Reading the interface of a minibinder for guanylate kinase

The target is a guanylate kinase from candidate-phyla bacteria, possibly one domain of it: MSNRGFLLILSSPSGGGKTTLCKMILENIKDTVYSISATTRERRSGEVDGKDYFFLTEDEFLKKEKEGFFAETAIVHGKRYGTPKSFLEDMVKKGKIVVMDIDVVGAMNIIKKYPNSVSIFIMPPSFQELENRLKRRSRDKDDDIKIRLENAKKEIEFSKHFKYTVINENLKDAFQKIKEIIENEKRRI

The starting binder has 64 residues: MPGPSGPSDPEAYRQLSEADLRLAYRSFLAEYRKGNEPLASYALFQMRVLKHIYRKKQAERRAQ

Predicted structure:
């Protein structure tokens, strides 16, 4: 008897450590797969079609969207992104945990469409620590820091729509909590 | 892991063309007009950020 897998949705404000935690999940937890998005942005040097993204033209994307190909779509930085529905559903049937590293707009869409999804919002331990982390990434742009902080506060308002909140004060501890969430969800299914 | 991490990072917006900034603004306007919270308030905030970056990019271009 093999259990179905589930969608694992990760979101965080900028500076929340989501990217590193996503990588740790994929490297250290069995039966996890990454959800590869489709996009209309141009492929960058070093990117591989079908691995980093499925790179589509605007017309191809819009046609597939009309056909119901995507589980969710969003526009990020002026370019379209979408998650192929068939990959998500096939991997879940095979008992895989599908790791979705998507923004809050995409996350809300997936949570609504897939009520069995496991959603985790990654929180900084405080607004001060969030500000400190954003400052370390930025060099001379104080008004950019203020805008990023306001944006992060807006993104944190989405946390109440997620099933779990994990505070990322220590990366190893945060990963351990995520691992426990995954193991508990595997037993529920 | 590359992905649309969704933050309205000013550094990412600064790298967009003025045309792409306008497209991003229109997409958030469409989301705002759906009126569904919390996405509508998030979209409205993103529109303000995009307008701010657009104006800075225009000012930098004029100074050259």

The site includes a target strand and loop spanning Ala74 to Lys79, a stretch from Asp101 to Met108, and a helical face from Ile147 to Phe158. The binder brings an N-terminal loop and three helices to it. All structures and binding changes here are a computer model's forecasts, not laboratory observations. Each mutant is made from, and compared with, the best design so far, called the reference. Mutations are always in the binder.

1. Where does the Gly6→Asp + Phe45→Lys mutant stand relative to the reference in binding the target? Prediction: far behind. In the reference, loop residue Gly6 only grazes target Asp103 and Glu155, while Phe45, in helix 3, lies against target Glu150, Asn151 and Lys154. The mutant has no reliable modelled placement. An aspartate near two acids could be repelled, and lysine lacks the ring's broad packing surface, but this pair cannot separate those effects.

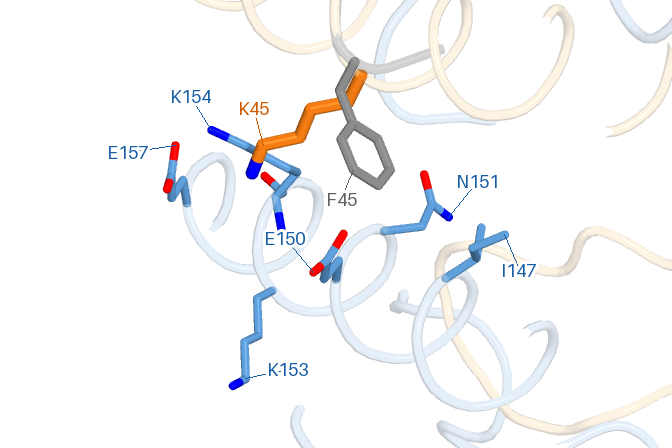
Phe45→Lys near target Glu150, Asn151 and Lys154, with the old side chain gray, the new one orange and target residues blue. These views use one predicted model apiece and draw its polar contacts as dashes; the description keeps to bonds found in a majority of the models.

2. Does Met1→Leu reduce how well the binder holds the target? Prediction: no, the hold is essentially unaffected. Either side chain at the tip of the N-terminal loop just brushes target Thr19. Exchanging similar hydrophobic groups at so marginal a contact probably matters little, and Met1 stays.

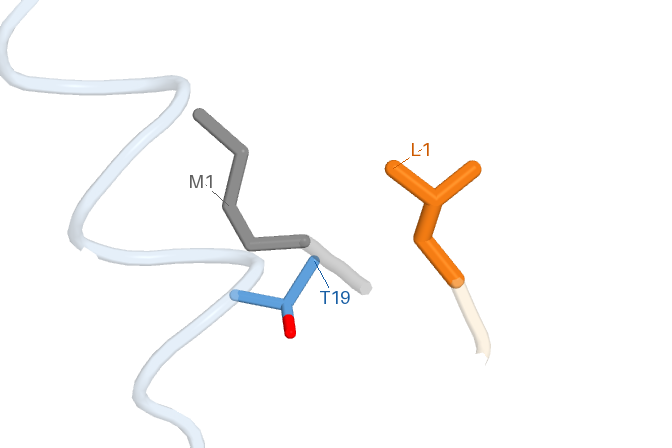
Met1→Leu beside target Thr19.

3. Does the Phe45→Lys mutant retain less affinity than the reference? Prediction: yes, far less. The ring that rests on target Glu150, Asn151 and Lys154 is gone, and no dependable complex emerges. This mutation alone is therefore enough to account for the first mutant. Although these target residues are polar, their carbon stems offer a surface for a ring. Lysine probably covers it poorly and brings a like charge toward target Lys154.

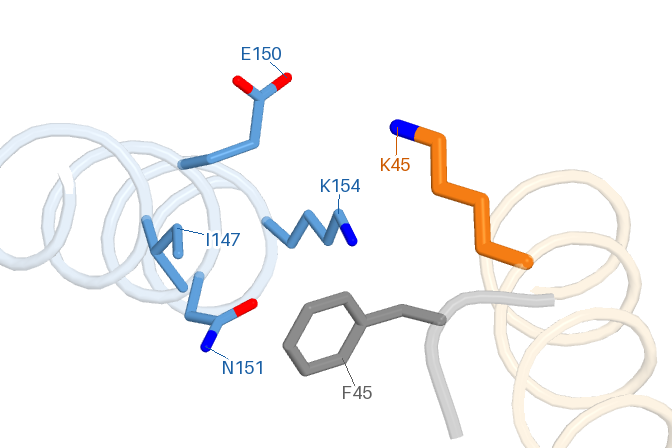
Phe45→Lys with target Ile147, Glu150, Asn151 and Lys154.

4. How does Pro7→Tyr compare with the reference? Prediction: roughly level. The loop proline lightly touches target His77, Asn151 and Glu155. Tyrosine packs against target Val76 and Asp103, and its backbone hydrogen-bonds to His77. The binder also shifts, bringing its Pro2 onto target Tyr34 and its Pro10 onto target Asn151. The added contacts bring no clear predicted benefit, perhaps because the loop loses proline's stiffness. Pro7 is kept.

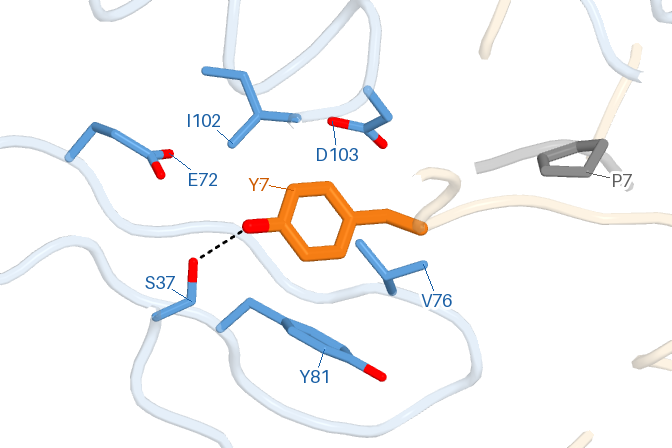
Pro7→Tyr among target Val76, Tyr81 and Asp103.

5. Does Pro4→Ser + Asp9→Gln + Gln46→Met loosen the hold? Prediction: yes, greatly. In the reference, loop residue Pro4 skims a target patch including Tyr53, Val76 and Tyr81. Asp9, later in that loop, forms salt bridges with target Arg137 and Arg148, and Gln46, in helix 3, hydrogen-bonds to target Asn151. The mutant cannot be placed with confidence. Glutamine lacks aspartate's charge and methionine lacks glutamine's amide, so either loss might contribute, as might a more flexible loop.

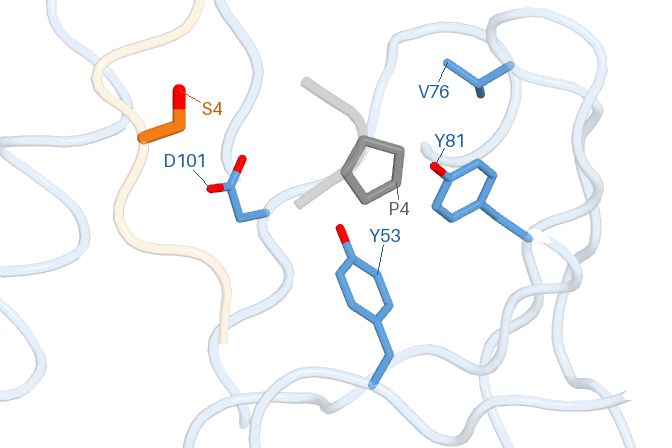
Pro4→Ser near target Tyr53, Val76, Tyr81 and Asp101.

6. Is affinity lower with Pro7→Phe? Prediction: no, it is about the same. Phenylalanine trades proline's glancing contacts for packing against target Ala74 and Asp103. Neither aromatic residue outperforms proline, which suggests that extra bulk at this loop position earns little. The reference is unchanged.

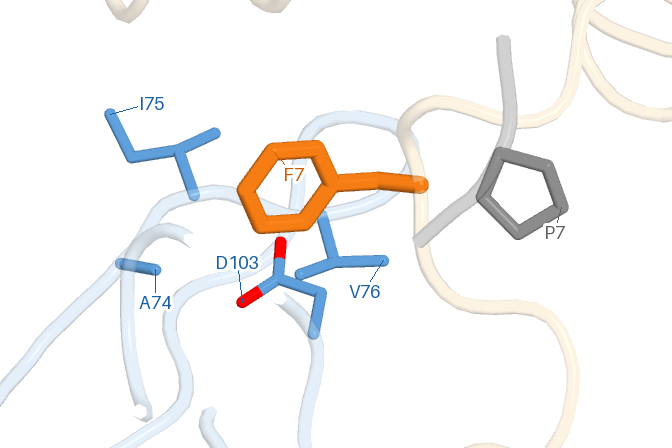
Pro7→Phe beside target Ala74, Val76 and Asp103.

7. Where does Pro4→Lys + Tyr42→Leu + Gln46→Leu stand? Prediction: far behind the reference. Tyr42, in helix 3, originally packs against target Val104, Val105, Glu155 and Phe158 and hydrogen-bonds to Glu155. Leucine is shorter and has no hydroxyl. The second leucine cannot make Gln46's hydrogen bond to target Asn151, and lysine adds charge at the lightly engaged position 4. With no trustworthy structure for the mutant, the blame cannot be divided.

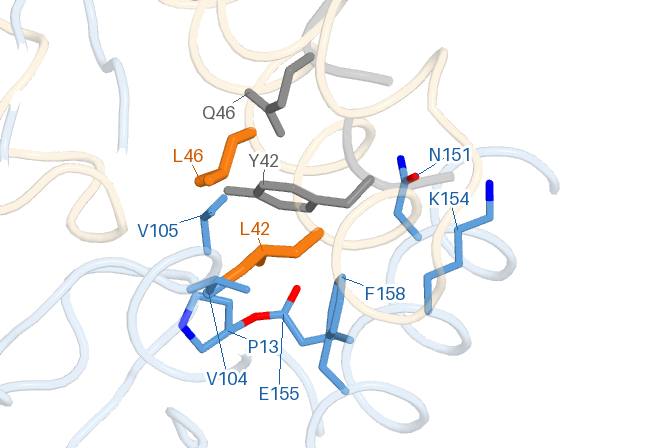
Tyr42→Leu + Gln46→Leu facing target Val104, Val105, Asn151, Glu155 and Phe158.

8. Does Pro2→Arg + Asn36→Arg reduce the hold? Prediction: no, it becomes firmer. Neither original loop residue has a consistent target contact. Arg2 forms salt bridges with target Glu72 and Asp103 and packs against Tyr81 and Ile102, using both its charged tip and its long stem. Arg36, between helices 2 and 3, sits near the like charge of target Lys112. Arg2 seems the likelier contributor, though it is not tested alone. Both arginines enter the new reference.

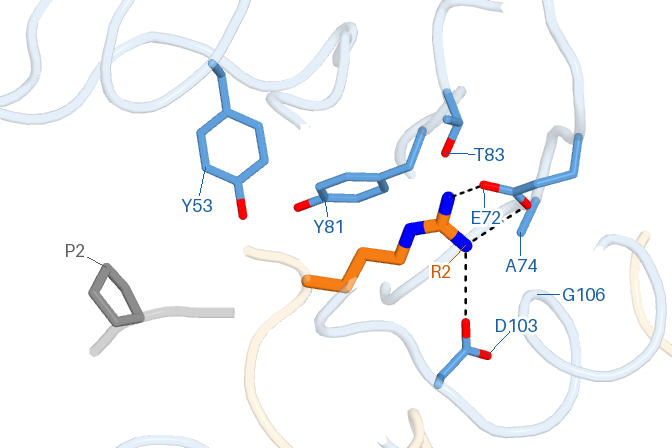
Pro2→Arg among target Glu72, Tyr81 and Asp103.

9. Does the Leu23→Ala mutant retain less affinity? Prediction: yes, it retains less. Leu23, in helix 2, packs against target Ile75, whereas alanine makes no lasting contact. Binder Pro10 also loses its packing on target Asp144. A methyl group is probably too short to cover the hydrophobic isoleucine, and Leu23 stays.

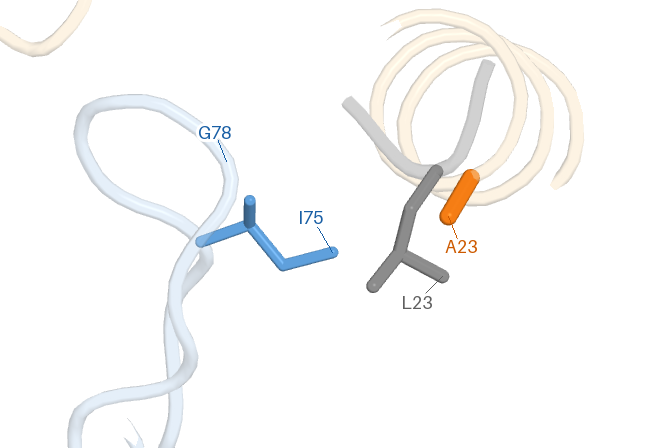
Leu23→Ala opposite target Ile75 and Gly78.

10. How does Ser8→Leu + Arg36→Tyr compare? Prediction: about level with the reference. Loop residue Ser8 touches and hydrogen-bonds to target Asn151; leucine gives up the bond but packs against both Ile147 and Asn151. Tyr36 removes the like charge near target Lys112 without finding a stable contact. Gains and losses may cancel, or each may be small. Neither mutation is kept.

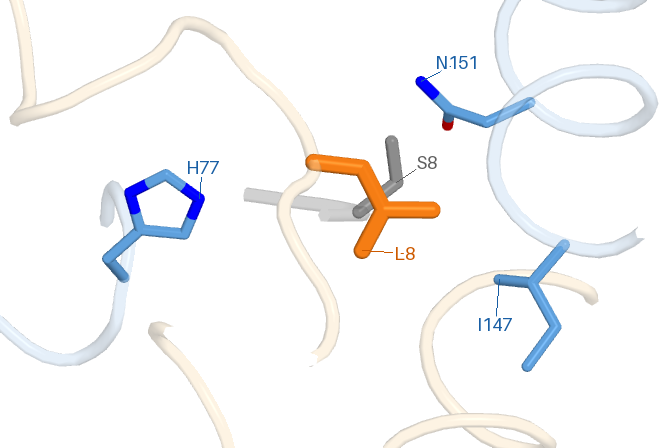
Ser8→Leu near target His77, Ile147 and Asn151.

11. Does Asp9→Ser + Leu39→Phe weaken the hold? Prediction: yes, by a wide margin. In the reference, Asp9 pairs with target Arg148, and Leu39, in helix 3, nestles against target Val105, Met108 and Phe158. The model finds no convincing arrangement for the mutant. Serine cannot form the salt bridge, and phenylalanine may crowd the hydrophobic patch. Either or both could be responsible.

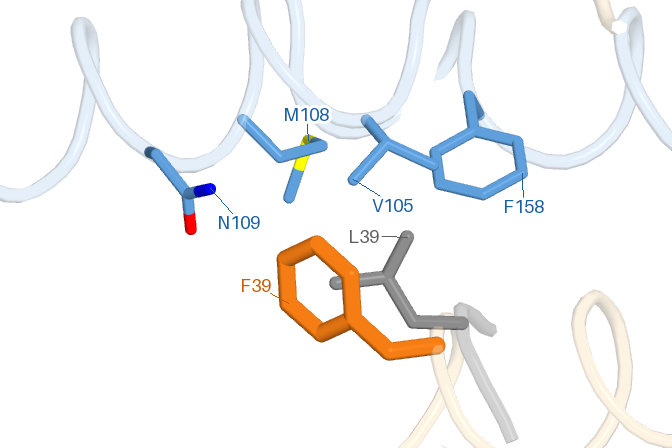
Leu39→Phe by target Val105, Met108 and Phe158.

12. Does Ala24→Gln leave less affinity than the reference has? Prediction: no, it gives more. Ala24, in helix 2, scarcely reaches target Gly78. Glutamine hydrogen-bonds to the target backbone at Ile75, His77 and Gly78 and packs against Ile75. Its length and its amide, which both donates and accepts hydrogen bonds, appear well matched to the exposed backbone of this turn. Gln24 joins the reference.

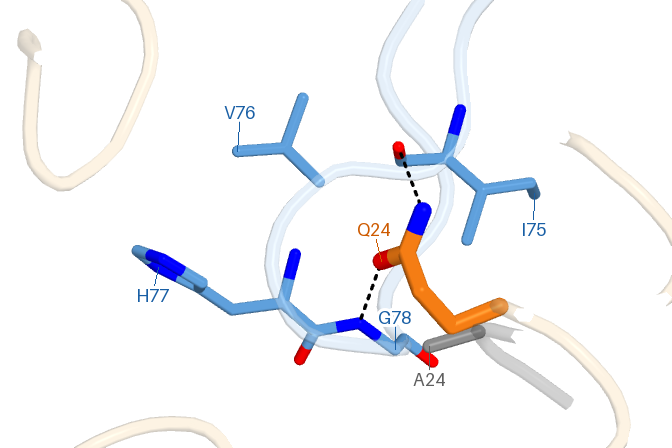
Ala24→Gln alongside target Ile75, Val76, His77 and Gly78.

13. Where does Ser27→Asp + Leu39→Phe + Gln46→Glu stand? Prediction: far behind. In the reference, Ser27 of helix 2 rests on target Ile75, Leu39 occupies its hydrophobic patch, and Gln46 bonds to target Asn151. The mutant has no credible bound position. Placing acids against an isoleucine and near the target's own acidic residues could be costly. Phe39 again accompanies a large predicted loss, but again has company, so crowding remains only a suspicion.

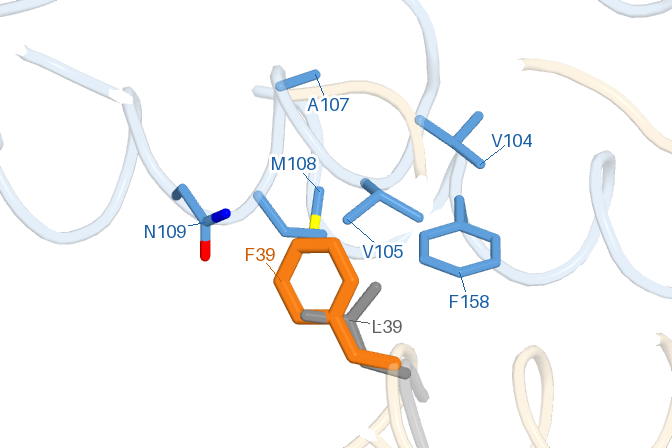
Leu39→Phe with target Val104, Val105, Met108 and Phe158.

14. Does Met47→Leu reduce the hold? Prediction: no, it strengthens it. Neither residue at this helix 3 position has a persistent target contact, so the interface does not explain the result. Leucine might steady the binder's own fold. Leu47 is carried forward.

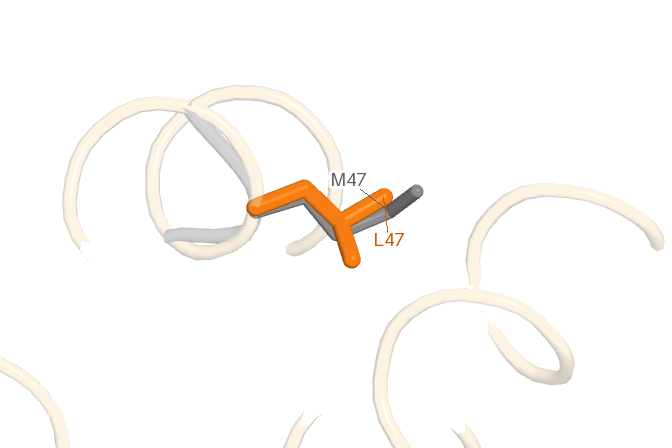
Met47→Leu, with no target residue near enough to draw.

15. Is affinity lower with Leu39→Ile? Prediction: no, it is much the same. Isoleucine packs against target Val105, Met108 and Phe158, just as leucine does. The patch seems to accept either branching pattern at this size, and Leu39 remains.

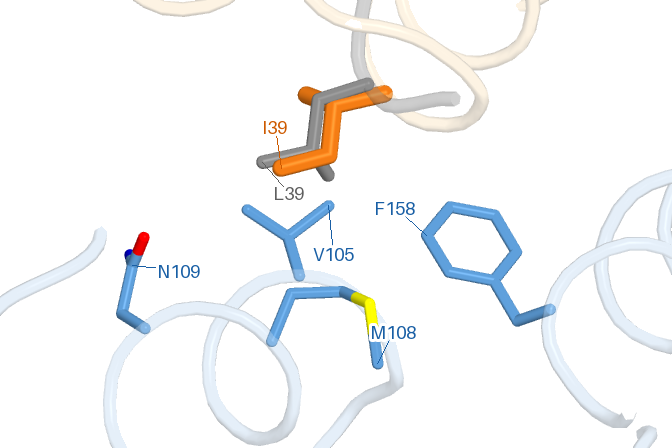
Leu39→Ile against target Val105, Met108 and Phe158.

16. How does Gln24→Ile + Arg36→Trp compare with the reference? Prediction: it falls far behind. Ile24 still touches target Ile75, His77 and Gly78, but glutamine's hydrogen bonds to their backbone vanish. Trp36 replaces the like-charge encounter with packing on target Lys112. Binder Pro38 gains contact with target Met108, while binder Ala12 leaves target His77. Covering polar backbone groups without bonding to them is a plausible cause, given the benefit of Ala24→Gln, although tryptophan's share is unknown.

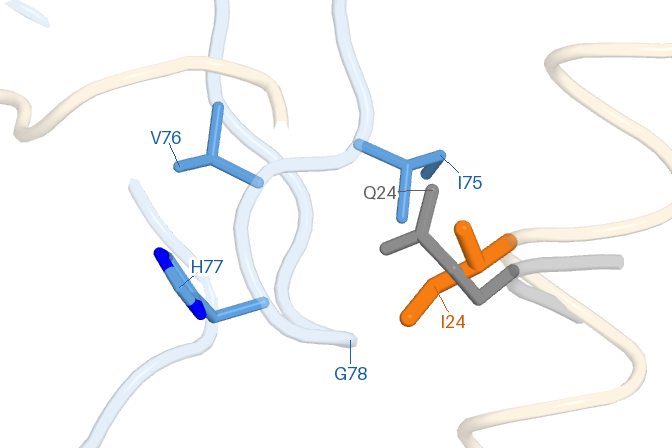
Gln24→Ile next to target Ile75, His77 and Gly78.

17. Does Pro4→Phe + Ser27→Phe + Ser41→Pro loosen the hold? Prediction: no, it tightens it. Pro4 has no regular target contact in the current reference. Phe4 packs among target Ser12, Pro13, Val104, Phe121, Glu155 and Phe158, and makes a backbone-to-backbone hydrogen bond with Val104. Phe27 extends serine's contact with target Ile75 to Ala74 and Val105. In helix 3, Pro41 just grazes target Lys154, where serine had no steady partner. The binder shifts: its Arg2 gains a hydrogen bond to target Ser37 and packing on Asp103, and its Ser5 bonds to that same aspartate. Meanwhile binder Pro10 leaves target Asp144 and Arg148, and binder Ala12 leaves target His77. Burying the two rings against largely hydrophobic surfaces may explain the gain, but no mutation is isolated. All three are kept.

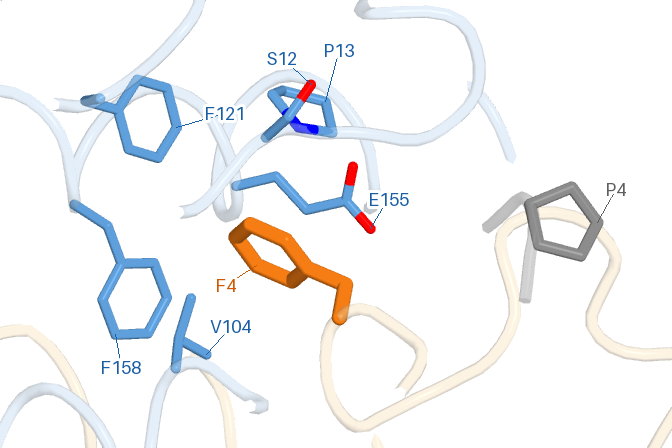
Pro4→Phe among target Pro13, Val104, Phe121 and Phe158.

This last mutant is the best design overall, with a confidently modelled interface and predicted binding far better than that of the start. It carries Pro2→Arg + Pro4→Phe + Ala24→Gln + Ser27→Phe + Asn36→Arg + Ser41→Pro + Met47→Leu.

Its sequence is: MRGFSGPSDPEAYRQLSEADLRLQYRFFLAEYRKGREPLAPYALFQLRVLKHIYRKKQAERRAQ

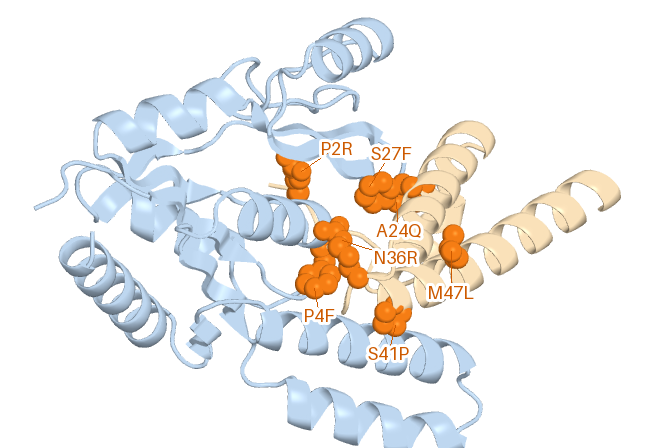
The final complex, with the target pale blue, the binder pale orange and side chains that differ from the start as orange spheres.

What does this target want from a binder? Single mutations give the clearest evidence. The predictions favor phenylalanine at binder position 45 against the target's Glu150 to Lys154 face, leucine at 23 to cover target Ile75, and glutamine at 24 to bond with the neighboring target backbone. Leucine or isoleucine suits position 39, against target Val105, Met108 and Phe158. Leucine is preferred to methionine at 47, away from the interface.

With less certainty, because these positions change only in combinations, the predictions favor arginine at binder position 2 for target Glu72 and Asp103, and aromatic rings at 4 and 27 for the hydrophobic surfaces around target Val104 and Ile75. They also support keeping the binder's acidic Asp9 opposite target Arg148, its aromatic Tyr42 against target Phe158, and its Gln46 amide beside target Asn151. Binder Arg36 hydrogen-bonds to target Asn109 in the final model, but its own value is unsettled.

The clearest choices to avoid are lysine at 45 and alanine at 23. Isoleucine at 24, phenylalanine at 39 and acids at 27 or 46 are suspect, while aromatic bulk at 7 brings no clear predicted gain.